User: The target is a response regulator from Geminicoccaceae: MTVVKQASVSPASGSRPTLLLVDDDAPLRRNLTLQLEREGYGVVQAASLREAYETTAETIPDAAVIDLNLEDGHGMELIDALLDMKQDMRIVVLTGYDSIASSILATKAGAVGYLAKPPRLEEMLAILRGDTPADQPPEELPMSADRIRWEYIQRVFEQCERNVSETARRLNMHRRTLQRILSKRAPR

The starting design is a 68-residue minibinder: NERLFFKLLKRLLRRLRENGVSVEFTQKAIREFIRQFRELEEAGSPDLSREAERAMERIARKFIRKSQ

Modelled complex:
């Protein structure tokens, strides 16, 4: 229970901070909403990219949690739009792949964090508040771009039940190129 | 229609950013584009792409002018 008090440090705004949660997985979205509301956020849900833009057109959230893969589009476009509107917005990007988050964090401003689904609440809150958890060593994050690409490809491969043809289609990659990547050891 | 919608919305937002349009006017521009695109879809426009692009351009010019 001790960590929860740190998560509610946004009272300086005079009202509950607004958080836009975008994910097309209704059970996950419901569970995350409950967790974030307990931490003091006013959560506005969107099940799609279009719904997220509709919400953004009415209000600019203080923070956002955004699934990278949405049924109607790619979540990175929404992230770019949100940062154009509020450059210091704290955004958590959700993916089914941890190593992608590390690469994106290394190349973007400190307003964007990247976590695998399902996210751990304390990691998500650390990004939203701009804090690093006291027990998290900072040196464990960096990966080469090649390693991140390799890990993402492996994750999609497992999601496709190790079907090479389906994986190549999802990655917009030639089958031959994918087979070469899959035959290699993990890069450093 | 979804791909066209997001393609044009992305171009609108880029135009507004490049011209220093405020966040408030950008939000108004998004609302207006969403409404006009929906109206074009519901009207069954024979060339949705051309009409939506024209709507996007009008909205961009409107809010760029209001910002200056």
């Amino acid at each position: 229970m001790t960590v929860v008090k740190q998560a509610s440090v946004s009272p300086a705004s005079g009202s509950r901070p607004t958080l836009l949660l975008v994910d097309d997985d209704a059970p996950l979205r419901r569970n995350l909403t409950l967790q974030l509301e307990r931490e003091g956020y006013g959560v506005v849900q969107a099940a799609s990219l279009r719904e997220a833009y509709e919400t953004t057109a009415e209000t600019i959230p203080d923070a956002a949690v955004i699934d990278l893969n949405l049924e109607d589009g790619h979540g990175m476009e929404l992230i770019d739009a949100l940062l154009d509107m509020k450059q210091d917005m704290r955004i958590v990007v959700l993916t089914g792949y941890d190593s992608i988050a590390s690469s994106i964090l290394a190349t973007k401003a400190g307003a964007v964090g990247y976590l695998a689904k399902p996210p751990r609440l304390e990691e998500m809150l650390a990004i939203l508040r701009g804090d690093t958890p006291a027990d998290q060593p900072p040196e464990e994050l960096p990966m080469s771009a090649d390693r991140i690409r390799w890990e993402y490809i492996q994750r999609v491969f497992e999601q496709c039940e190790r079907n090479v043809s389906e994986t190549a289609r999802r990655l917009n990659m030639h089958r031959r190129t994918l087979q070469r990547i899959l035959s290699k050891r993990a890069p450093r | 229609n979804e791909r066209l919608f997001f393609k044009l919305l992305k171009r609108l937002l880029r135009r507004l950013r490049e011209n220093g349009v405020s966040v408030e006017f950008t939000q108004k521009a998004i609302r207006e584009f969403i409404r006009q695109f929906r109206e074009l879809e519901e009207a069954g426009s024979p060339d949705l792409s051309r009409e939506a692009e024209r709507a996007m351009e009008r909205i961009a010019r409107k809010f760029i002018r209001k910002s200056q």

Where do they meet?

Expert: Binder helices 1 and 2 lie against a mostly helical surface of the target. One stretch presents L49, R50, Y53, E54 and A57, another E77, A81, D84 and M85, with I60 and D72 in loops. All structures and outcomes here are computed, not measured, with each effect reflecting how a model rates the predicted interface. Every design is compared with the baseline, the best design so far.

User: What does F6W/L9I do in binder helix 1?

Expert: Predicted affinity is lower. In the baseline, F6 rests against the target's L49, R50, Y53 and D72, and L9 also meets Y53. A larger ring and a branched isoleucine might fit poorly there, but the variant has no reliable binding pose to inspect.

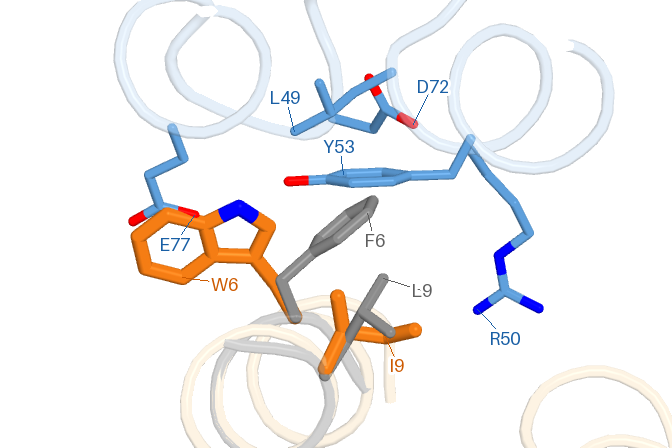
F6W/L9I, overlaid on the earlier pose, near target L49, R50, Y53 and D72, with old side chains gray, new ones orange and target residues blue. Here and below, any dashes link polar atoms that lie close in one sampled model; a bond that most other predictions lack is treated as absent in the text.

User: And E2D/R38I?

Expert: It scores below the baseline, and its placement is uncertain. Binder E2 sits near the like-charged target D72, and aspartate keeps that charge. Isoleucine cannot reproduce R38's salt bridge to target E54. Either mutation could be responsible.

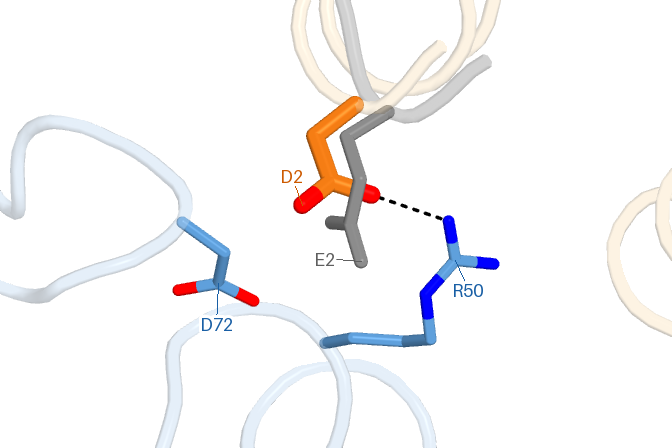
E2D beside target R50 and D72.

User: What about E2Y/F37Y?

Expert: The calculation disfavors it. Tyrosine removes the negative charge near target D72, while binder F37 only grazes R50 to begin with. With no dependable pose for the variant, the contacts leave the loss unexplained.

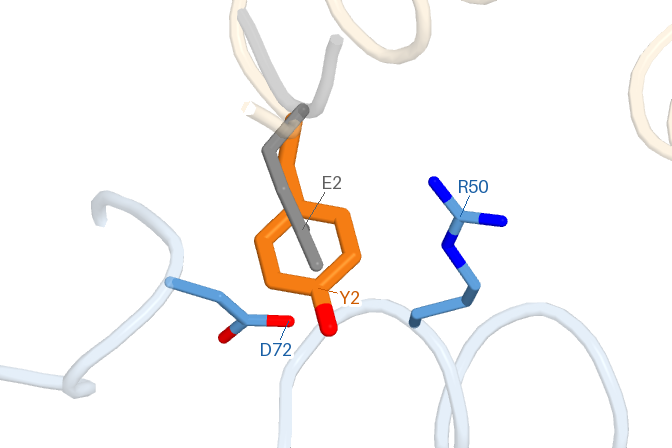
E2Y, overlaid on the earlier pose, beside target R50 and D72.

User: How does R38K/E41V fare in helix 2?

Expert: It is inferior by the score. Binder R38 and E41 form salt bridges with target E54 and R50, respectively. Lysine keeps its charge, but valine cannot pair with R50, a plausible cost, although the model cannot place this design with confidence.

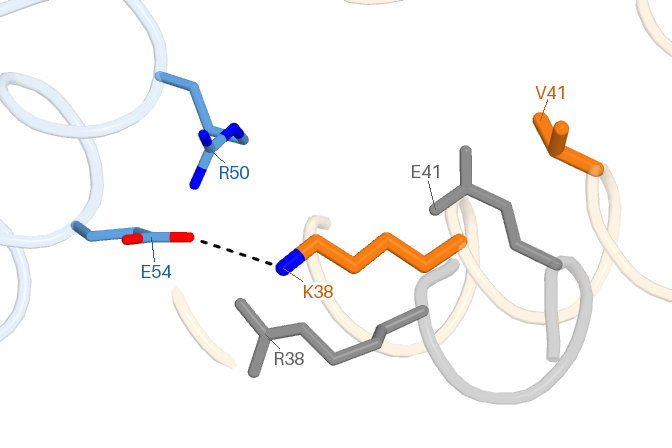
R38K/E41V with target R50 and E54.

User: What happens with Q27W/R31Y?

Expert: Predicted affinity is lower, and no clear pose emerges. Binder Q27 and R31 hydrogen-bond to the target backbone at T56 and A57, and Q27 also touches I60. Rigid aromatic rings may be unable to mimic those flexible polar side chains.

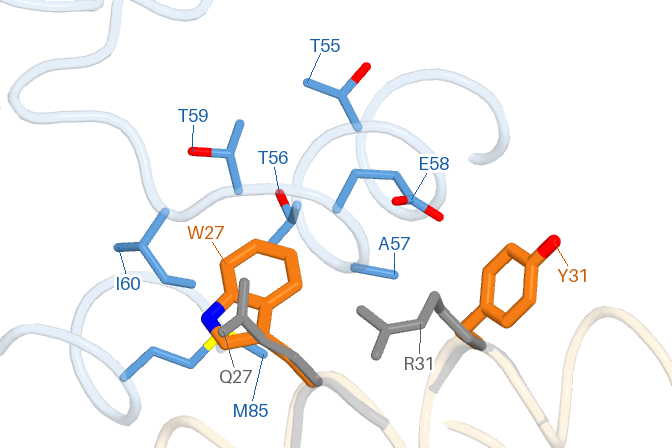
Q27W/R31Y, overlaid on the earlier pose, near target T56, A57 and I60.

User: And R17L alone?

Expert: This design scores below the baseline. Binder R17, in helix 1, lies against target D84 and forms a salt bridge with it. Leucine offers that acid no partner, which probably explains the drop, though the new pose is unreliable.

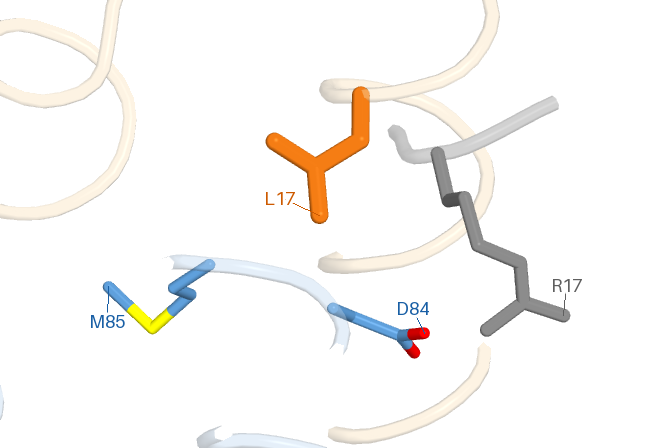
R17L near target D84 and M85.

User: What about R17H/F37K?

Expert: It is disfavored by the calculation, with no settled pose. Histidine is shorter than arginine and mostly neutral, so it is probably a poor partner for target D84. Lysine at binder position 37 may also bring a like charge near target R50, so the blame cannot be assigned.

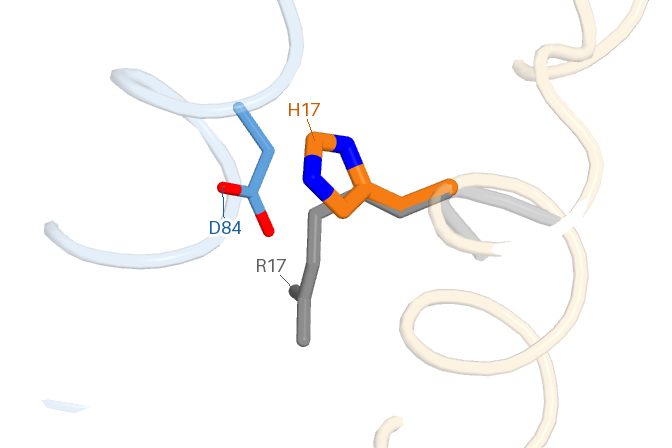
R17H, overlaid on the earlier pose, beside target D84.

User: What does R31K do?

Expert: Predicted affinity is about the same. Binder R31's contact and backbone hydrogen bond with target A57 give way to a lysine salt bridge with E58. Elsewhere, binder K10 pairs with target E77, while binder I30 loses touch with M85. The exchanges seem to cancel, and the starting design remains the baseline.

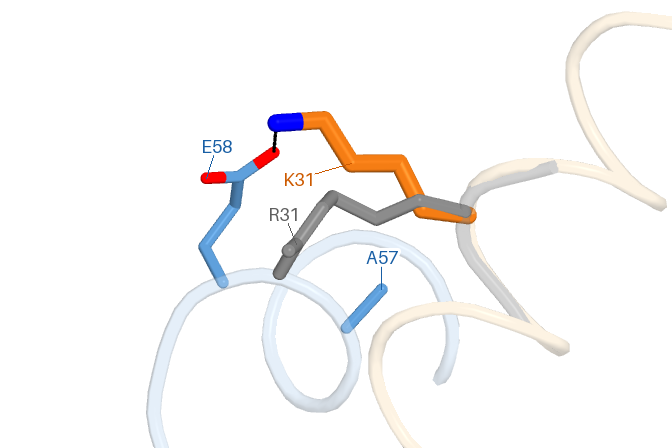
R31K with target A57 and E58.

User: And F6R/R38Q?

Expert: It scores far above the baseline and replaces it. Binder R6 keeps phenylalanine's contacts with target L49 and Y53, leaves R50 and D72, and adds a salt bridge to E77. Arginine plausibly suits this spot because its chain can lie along hydrophobic groups while its tip reaches an acid. Q38 gives up the bridge to target E54 and only brushes it.

Binder K10 also pairs with E77, F5 gains Y53 and E2 gains R50, while Q27 loses its hydrogen bond to T56. R6 is the more obvious explanation, but neither mutation is tested alone.

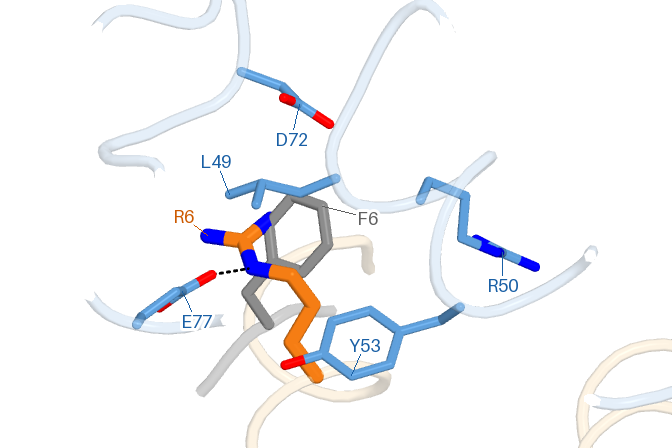
F6R among target L49, R50, Y53, D72 and E77.

User: From there, what does R14N/R31Q do?

Expert: Predicted affinity is far lower, and the pose becomes uncertain. In the baseline, binder R14 forms a salt bridge with target D84, and R31 hydrogen-bonds to the A57 backbone. Both replacements are shorter and neutral, so lost reach or charge at either position could matter.

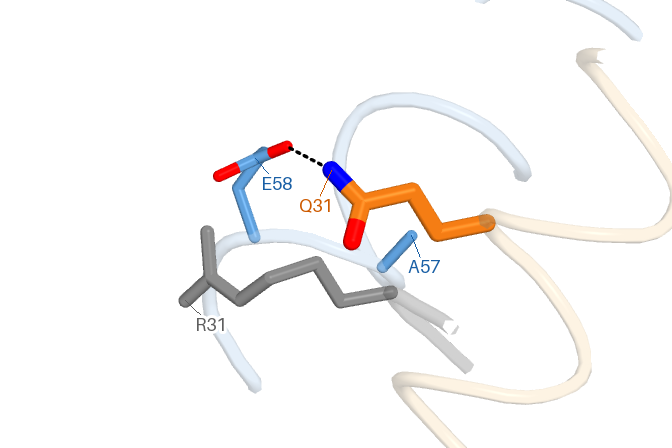
R31Q near target A57 and E58.

User: How about T26F?

Expert: By the score, it is inferior. Phenylalanine touches target M85 just as threonine does in binder helix 2, but the K10 bridge to target E77 and a Q27 hydrogen bond to the A57 backbone disappear. The larger ring may nudge the binder out of position.

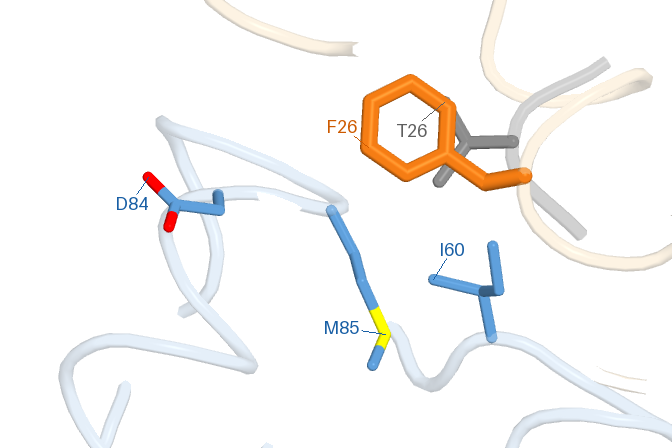
T26F near target I60, D84 and M85.

User: And F5K/R6H?

Expert: The calculation strongly disfavors it and finds no trustworthy pose. Binder F5 lies against target R50 and Y53, where lysine would swap a ring for a charge that repels R50. Histidine is unlikely to preserve R6's bridge to E77. Both could contribute.

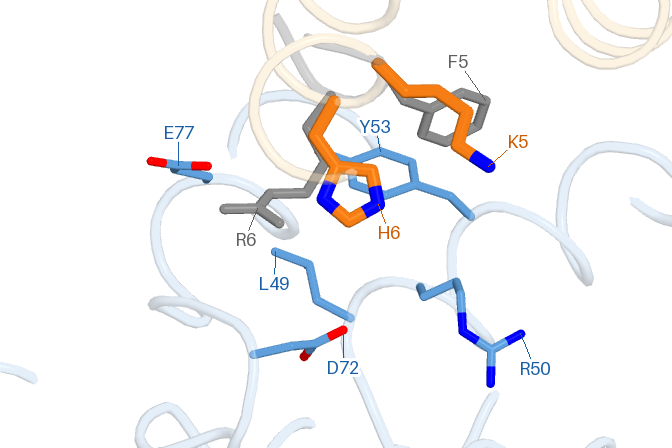
F5K/R6H among target L49, R50, Y53 and E77.

User: What about R17N/I34H?

Expert: It scores far below the baseline, without a well-defined pose. Binder R17 bridges to target D84 and touches Q87, while I34 rests against E54. Asparagine lacks the charge for D84, consistent with the other losses at position 17, but the more polar histidine at 34 may share responsibility.

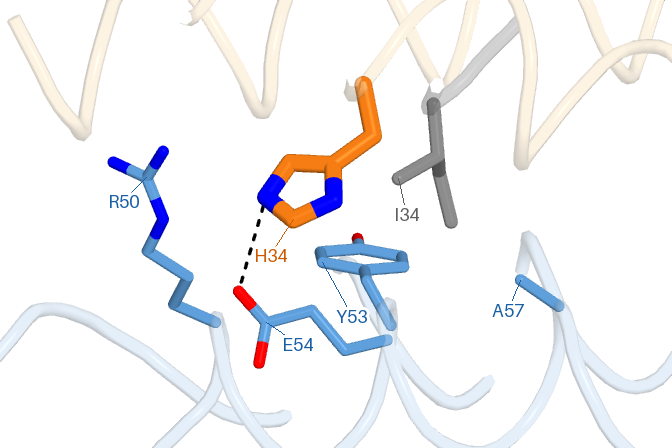
I34H near target R50, Y53, E54 and A57.

User: What does E2D do alone on this baseline?

Expert: Predicted affinity is far higher, and this becomes the baseline. Both glutamate and aspartate form a salt bridge with target R50, and D2 even sits near the like-charged D72, so the contacts do not explain the gain. The earlier loss with E2D came alongside R38I and before F6R/R38Q, a reminder that a combined result cannot settle one mutation's value.

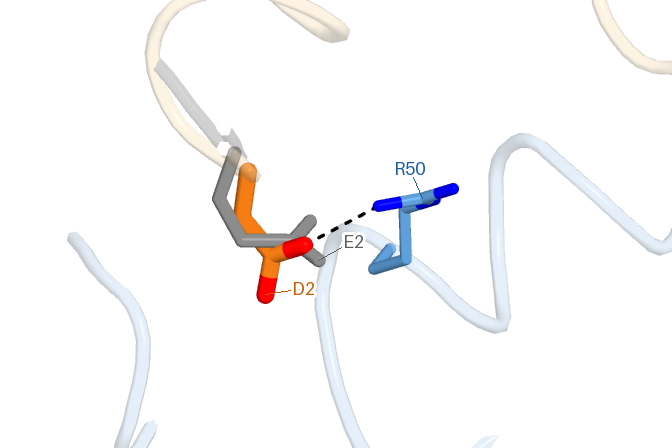
E2D beside target R50.

User: And L9M/L13A?

Expert: It is superior by the score, so both mutations carry forward. Binder M9 keeps leucine's contact with target Y53, while A13 keeps M85 but no longer reaches A81. In helix 2, I34 takes over from I30 against target A57, and Q38 gains a hydrogen bond to E54. A flexible methionine and a smaller alanine may let the helices settle better, though their effects cannot be separated.

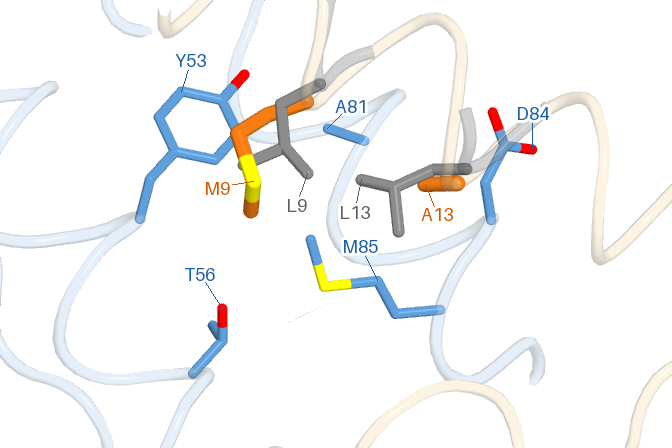
L9M/L13A near target Y53, A81 and M85.

User: What happens with V23Y?

Expert: The design is strongly disfavored by the calculation. Binder V23, in helix 2, touches K86 in a target loop. Tyrosine may be too bulky there, but no reliable pose is available to confirm a clash.

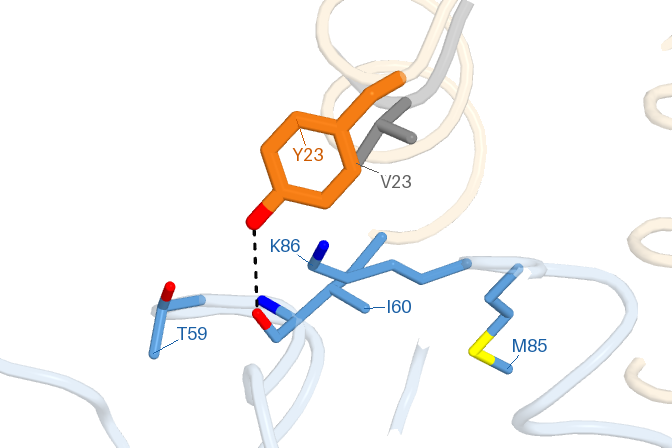
V23Y near target T59, I60, M85 and K86.

User: Which design is best overall?

Expert: The one carrying E2D/F6R/L9M/L13A/R38Q, which scores far above the start and has a confidently predicted interface: NDRLFRKLMKRLARRLRENGVSVEFTQKAIREFIRQFQELEEAGSPDLSREAERAMERIARKFIRKSQ

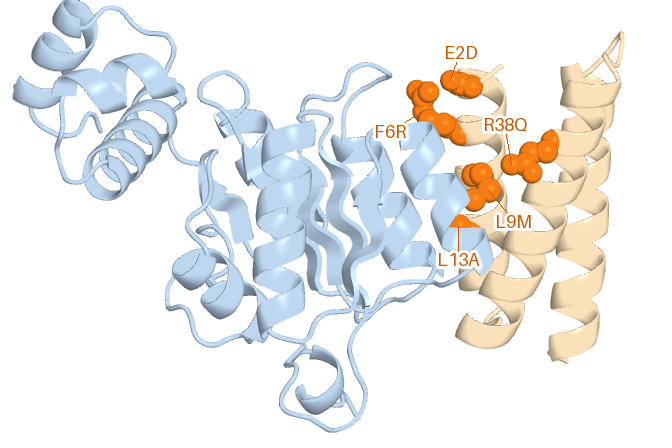
The final complex, with the target pale blue, the binder pale orange and side chains that differ from the start as orange spheres.

User: So what does this target want from a binder?

Expert: The predictions favor charged partners around a hydrophobic center. On binder helix 1, that means R6 and K10 for target E77, and R14 and R17 for D84, with R6 also bonding to the D72 backbone. Target R50 takes two acids, binder D2 and E41, and aspartate clearly beats glutamate at position 2.

In the center, binder F5, M9 and the chain of R6 cover target Y53, while A13, T26 and I30 meet M85. Along helix 2, I34 rests against target E54 and A57, and flexible polar side chains supply hydrogen bonds: Q27 and R31 to the backbone around A57, and Q38 to E54. Lysine serves about as well at 31 in the starting design.

The predictions argue against large aromatics at binder positions 23 and 26, and against leucine in place of R17. Removing the charge at 14 or 41, replacing F5 or R6, and putting rings at 27 and 31 also look unfavorable, though that evidence comes only from paired mutations.